Researcher: A tryptophan sits among methionines and tyrosines on the helical face of this target, a glutathione S-transferase from Pseudoalteromonas. We start with a 66-residue minibinder.

Target: MHLCEKHPEGQLIPTSQRATFYQWLFYLTTTVQPELMLYFYPEKYQLSPKNNKTMSQVAEQRVGDMFALIDKQLATHTYLVGEQLTLCDYYLFMLAHWASGFNTAPKDYVNLGRFMRLMAQHKVVKRVCEIEQTDLSYYN

Starting binder: GRRRRERAERLREELIRKGKPGERHLRFSAELFLRIIEEPDEDSDDAELAFAVAERSTSRVLSFAQ

How do they meet?

Modeller: The structures and outcomes here all come from prediction, with nothing measured at the bench. That tryptophan, target W98, touches binder H25, S29 and V61. The binder's second helix lays F28, L32 and F33 against a hydrophobic patch around target M94, while its third runs from target I13 to Y45.

Researcher: Take binder mutations E39K+V53A. E39, in the second helix, grazes target K123 and V124; V53, in the third, rests on target L25.

Modeller: This mutant ranks worse than the parent sequence, our best design so far, and has no reliable pose. Lysine may repel target K123, or alanine may leave a gap.

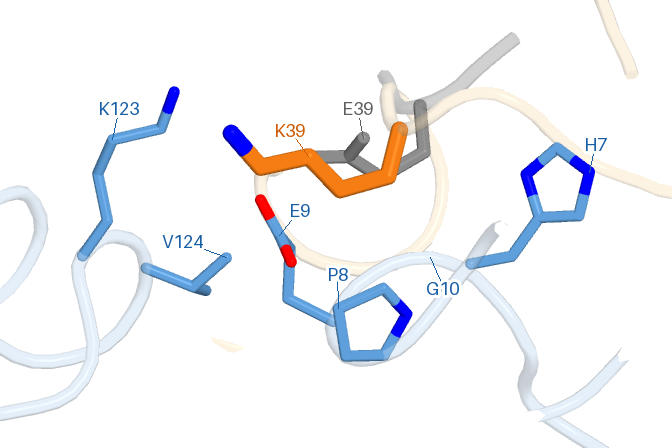
E39K near target K123 and V124, with the old side chain gray, the new one orange and target residues blue. The close-ups each come from a single predicted structure, whose polar contacts are dashed; the text goes by what most predictions agree on, which may be fewer bonds.

Researcher: What about S29A+E31N+D46A+F64A? S29 touches target M94 and hydrogen-bonds to W98. E31 meets target V128 and I131 near E132, D46 touches target I13, and F64 lies against target M37, Y41 and Y45, its backbone bonding to K44.

Modeller: Predicted binding is weaker. The placement is uncertain, so no single mutation can be blamed.

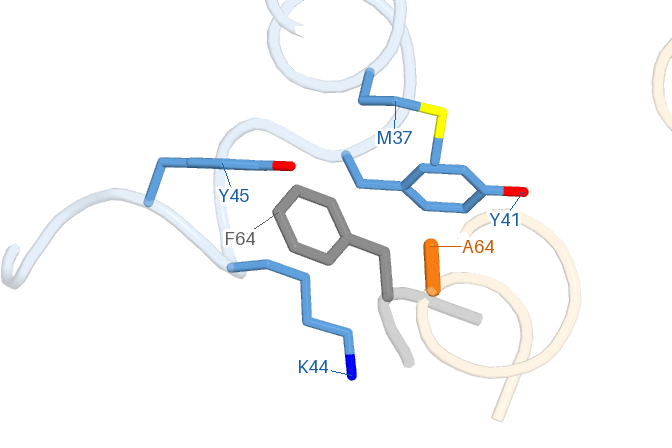
F64A beside target M37, Y41, K44 and Y45.

Researcher: And L26V+A47G+F64A? Besides that same phenylalanine, L26 brushes target Y41, and A47 has no lasting contact.

Modeller: It comes out behind in the prediction, again without a dependable pose. Glycine could loosen the third helix, though that is conjecture.

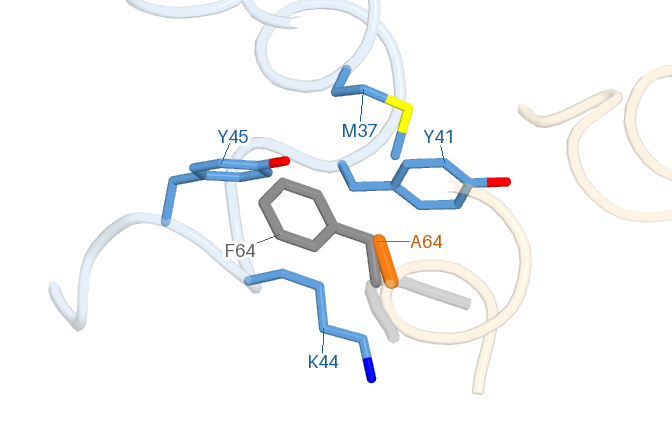
F64A with target M37, Y41, K44 and Y45.

Researcher: How about R27H+F64W? R27 forms a salt bridge with target E132, and F64 still faces the target's tyrosines.

Modeller: The modelled interaction gets weaker. Histidine probably gives up the bridge and tryptophan adds bulk, but the pose is too uncertain to establish either as the cause.

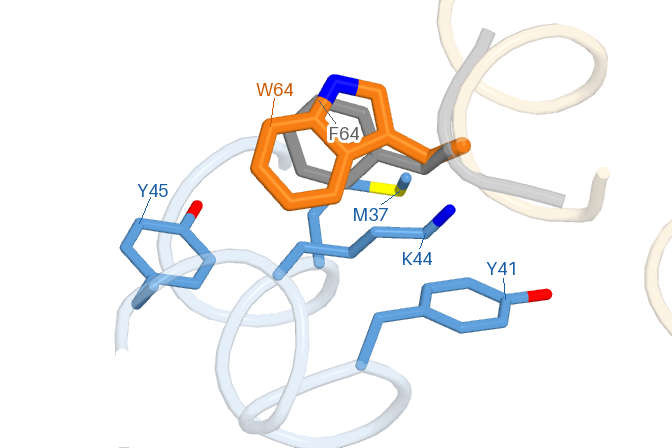
F64W among target M37, Y41, K44 and Y45.

Researcher: Consider I36L+E42S. I36 sits against target L12 and Y90, while E42, in the loop after the second helix, skims target L12.

Modeller: That ranks better and becomes the parent sequence. L36 keeps target Y90 and reaches V124, S42 still skims target L12, and binder D41 gains a hydrogen bond to that leucine's backbone. A few contacts elsewhere fade. Leucine's shape may suit this hydrophobic spot, though the mutations aren't tested separately.

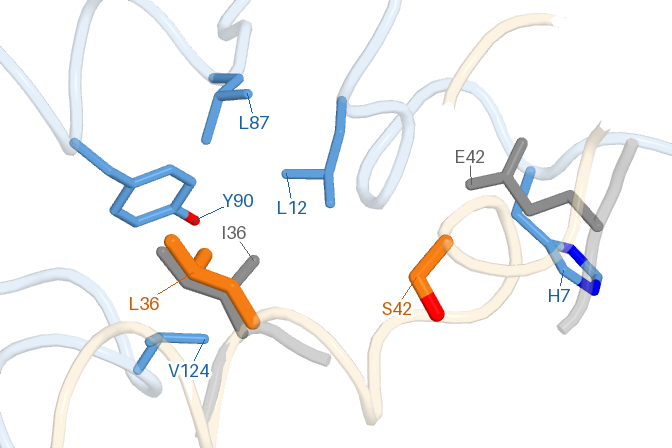
I36L and E42S near target L12, Y90 and V124.

Researcher: What of S29M+D41M+S42F? S29 bonds to target W98 beside M94. D41 touches target Q11 and L12 and bonds to the backbone of L12 and I13; S42 hardly meets the target.

Modeller: Predicted binding is far weaker, with no trustworthy pose. Methionine side chains cannot replace those hydrogen bonds, and all the new residues are bulkier, so crowding is plausible.

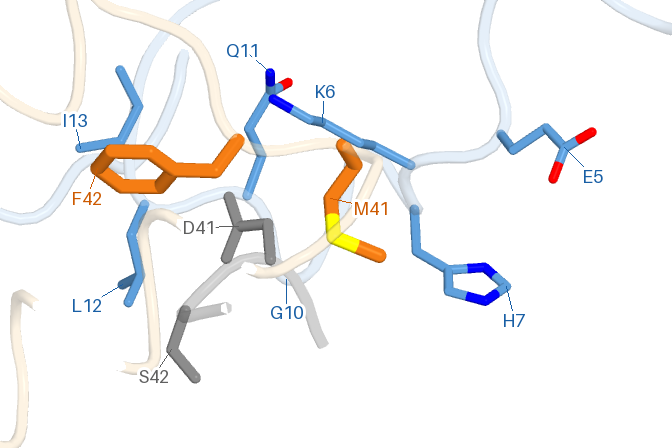
D41M and S42F near target Q11, L12 and I13, with the mutant laid onto the earlier design's pose.

Researcher: Then E31Q+D41P? E31 lies on target V128 and I131, near the like charge of E132, and D41 holds the target's loop backbone.

Modeller: The mutant ranks worse and lacks a clear placement. Glutamine should ease repulsion, so I suspect proline distorting the binder's loop, but cannot isolate it.

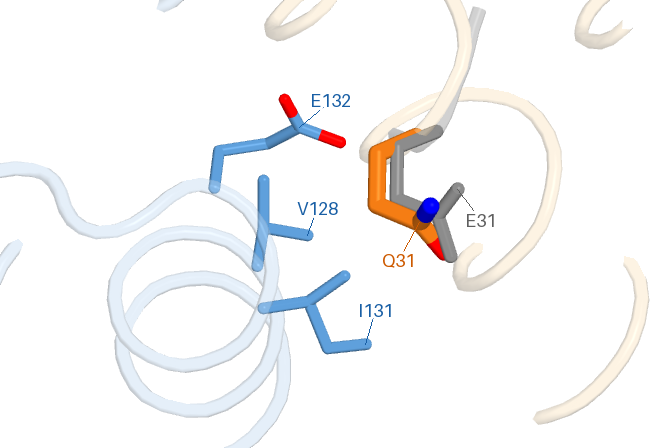
E31Q beside target V128, I131 and E132.

Researcher: Take E31R+L32D+L49A. E31 is still near target E132, L32 nestles among target Y90, M94 and V128, and L49 touches target Y22.

Modeller: It comes out far behind in the prediction, and no pose is convincing. Burying aspartate in a hydrophobic patch is the likeliest cost, which could mask any benefit from arginine.

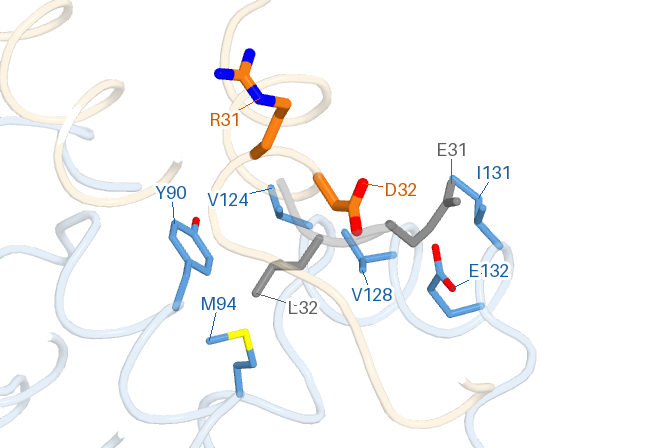
L32D and E31R facing target Y90, M94, V128 and E132.

Researcher: And L15V+P40V+R56H+V61I? L15, in the first helix, and R56, in the third, have no persistent contacts. Loop residue P40 grazes target G10, and V61 touches target M37 and W98.

Modeller: The modelled interaction gets stronger, so these are carried forward. I61 also reaches target Q33, and V40 settles on target L12 as binder E39 and D41 leave it. V15 and H56 make no regular contact. Fuller hydrophobic packing may explain the gain.

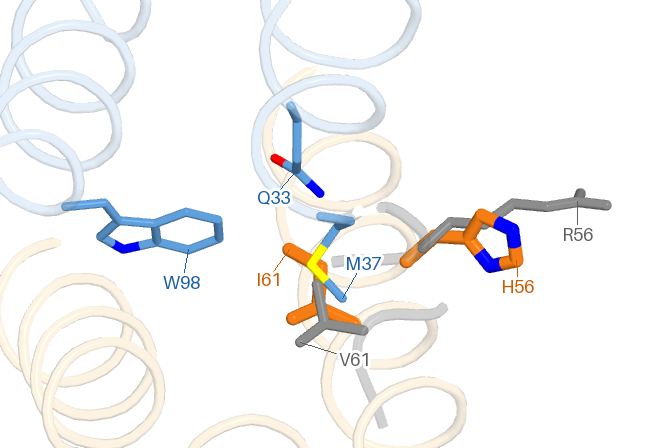
V61I and R56H near target Q33, M37 and W98.

Researcher: What about R27T+A50V+R60M? R27 has its bridge to target E132, A50 touches target I13 and F21, and R60 has no stable partner.

Modeller: Predicted binding is stronger, giving a new parent sequence. T27 hydrogen-bonds to target E132, V50 only brushes target L12 and L87, and M60 lies across target Q33, P34 and M37. That added nonpolar contact may help, even as binder D46 loses a bridge to target R18.

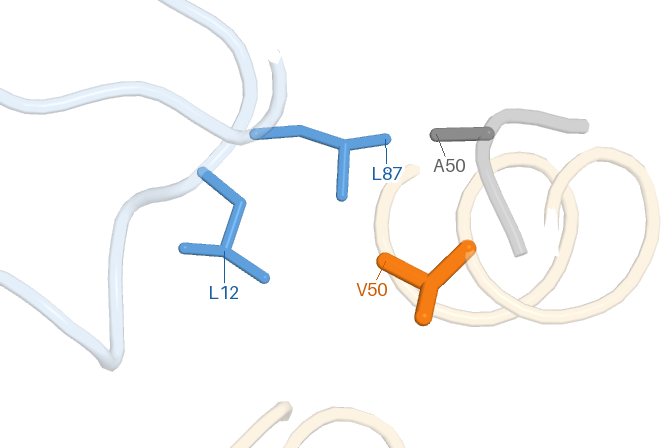
A50V near target L12 and L87, with the old binder laid onto the new pose.

Researcher: How does S29A+E31N+F64A fare here? S29 touches target M94 and bonds to W98, E31 sits against target V128, I131 and E132, and F64 covers target M37, Y41, K44 and Y45.

Modeller: It ranks better, and all are kept. A29 retains target M94, A64 retains target M37 and Y41, and N31 hydrogen-bonds to target E132. Swapping repulsion for a bond plausibly helps. These mutations ranked worse alongside D46A in the starting design, so context appears to matter.

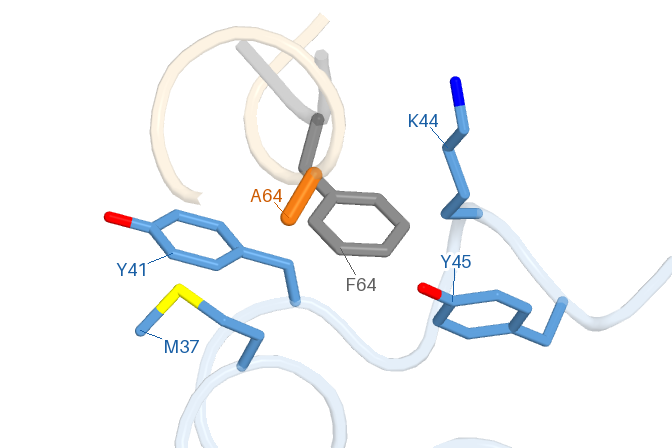
F64A next to target M37, Y41, K44 and Y45.

Researcher: And D45E+D46A, early in the third helix? D45 grazes target I13; D46 touches it and bonds to the backbone of target L12.

Modeller: This comes out ahead in the prediction and becomes the parent sequence. Both new residues contact target I13, and E45 forms a salt bridge with target R18, probably helped by glutamate's longer reach. Evidently D46A is tolerable in this setting.

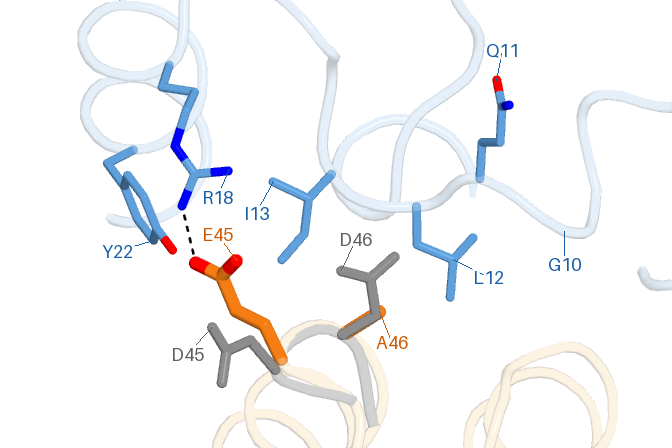
D46A and D45E near target L12, I13 and R18.

Researcher: Consider F28L+L36H+I61D. F28 fits among target M94, H97, V128, C129 and E132. L36 touches target L12, Y90 and V124, and I61 touches target M37 and W98.

Modeller: The modelled interaction gets much weaker, leaving no credible pose. Shrinking one hydrophobic anchor and making the others polar probably undermines both contacting helices, though each mutation's share is unknown.

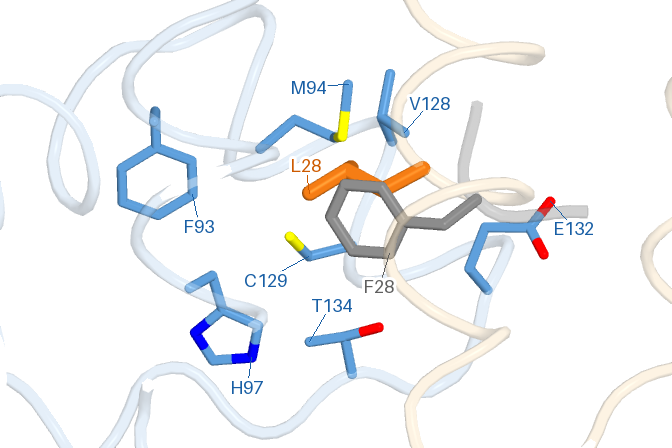
F28L among target M94, H97, V128, C129 and E132.

Researcher: What of R35E+A65L? R35 lies on target V128 and the like-charged R127, while A65 touches target Y41.

Modeller: It ranks worse. E35 does form a salt bridge with target R127, and L65 stays on target Y41, while binder A64 loses target M37. Leucine might displace the helix end, but the contacts don't clearly explain the result.

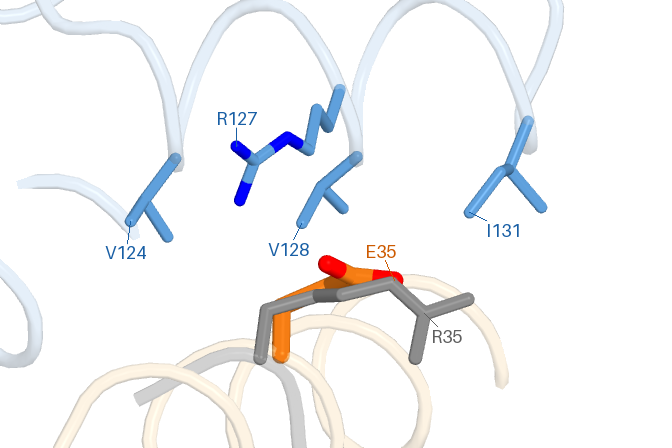
R35E beside target V124, R127, V128 and I131.

Researcher: Then A29E+N31Y+A64L? A29 touches target M94, N31 bonds to target E132, and A64 meets target M37 and Y41.

Modeller: Predicted binding is much weaker despite broader contact. E29 adds target W98, L64 adds target K44 and Y45, and Y31 lies on target I131 and E132 without the hydrogen bond. That loss, or a charge against hydrophobic surface, may be responsible.

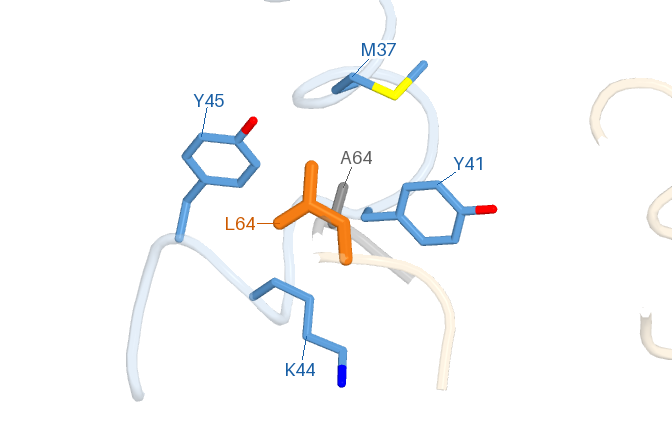
A64L with target M37, Y41, K44 and Y45.

Researcher: And L36F+V53L+A64T? L36 sits on target L12, Y90 and V124, V53 on target L25 and Y91, and A64 on target M37 and Y41.

Modeller: The mutant falls far behind in the prediction. F36 trades target L12 for L87, L53 also reaches target L87, and T64 adds target K44 and Y45. Binder A29 loses target M94, suggesting that larger side chains may push the helices out of position.

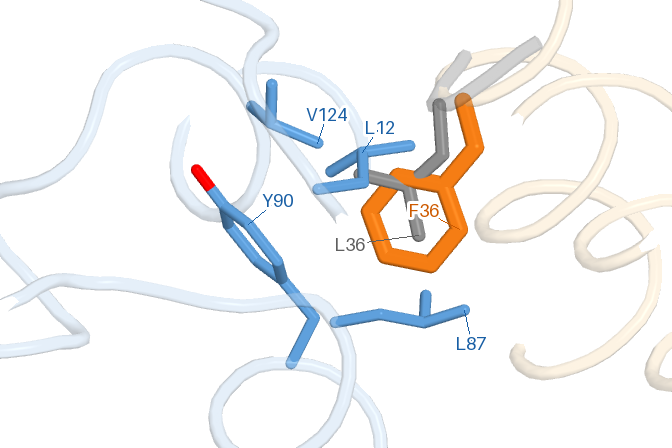
L36F near target L12, L87, Y90 and V124.

Researcher: Which design is best overall?

Modeller: The parent sequence that gained D45E+D46A. It ranks far better than the start, with a confidently predicted interface.

Final binder: GRRRRERAERLREEVIRKGKPGERHLTFAANLFLRLIEEVDSDSEAAELVFAVAEHSTSMILSAAQ

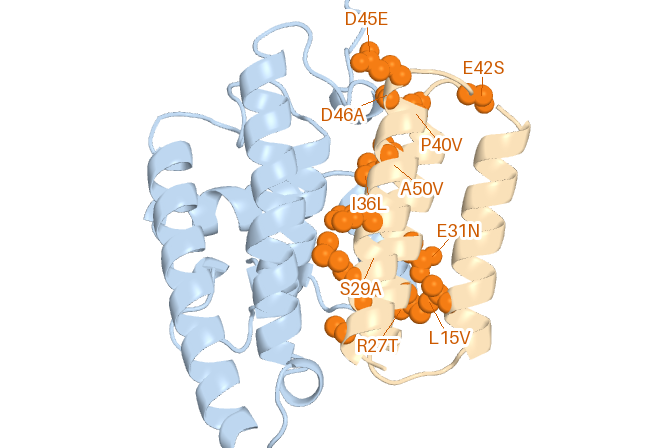
The final complex, with the target pale blue, the binder pale orange and side chains that differ from the start as orange spheres.

Researcher: What does this target want from a binder?

Modeller: The predictions favor closely fitted hydrophobic side chains on two helices, although grouped mutations leave individual credit uncertain. Binder F28, L32, F33 and L36 cover the target patch around Y90, M94 and V128. Binder L49 and V53 meet target L25, M60 meets target P34, and I61 and H25 contact target W98.

At the edges, the predictions favor short, neutral hydrogen-bond donors at binder positions 27 and 31 for target E132, and glutamate at 45 for target R18. Alanine suffices at binder 29, 46 and 64 in the final context. They disfavor mutants that put charges at binder 29, 32 or 61, shrink F28, or enlarge L36 and V53 together. Extra contacts, even a new salt bridge, do not guarantee stronger predicted binding.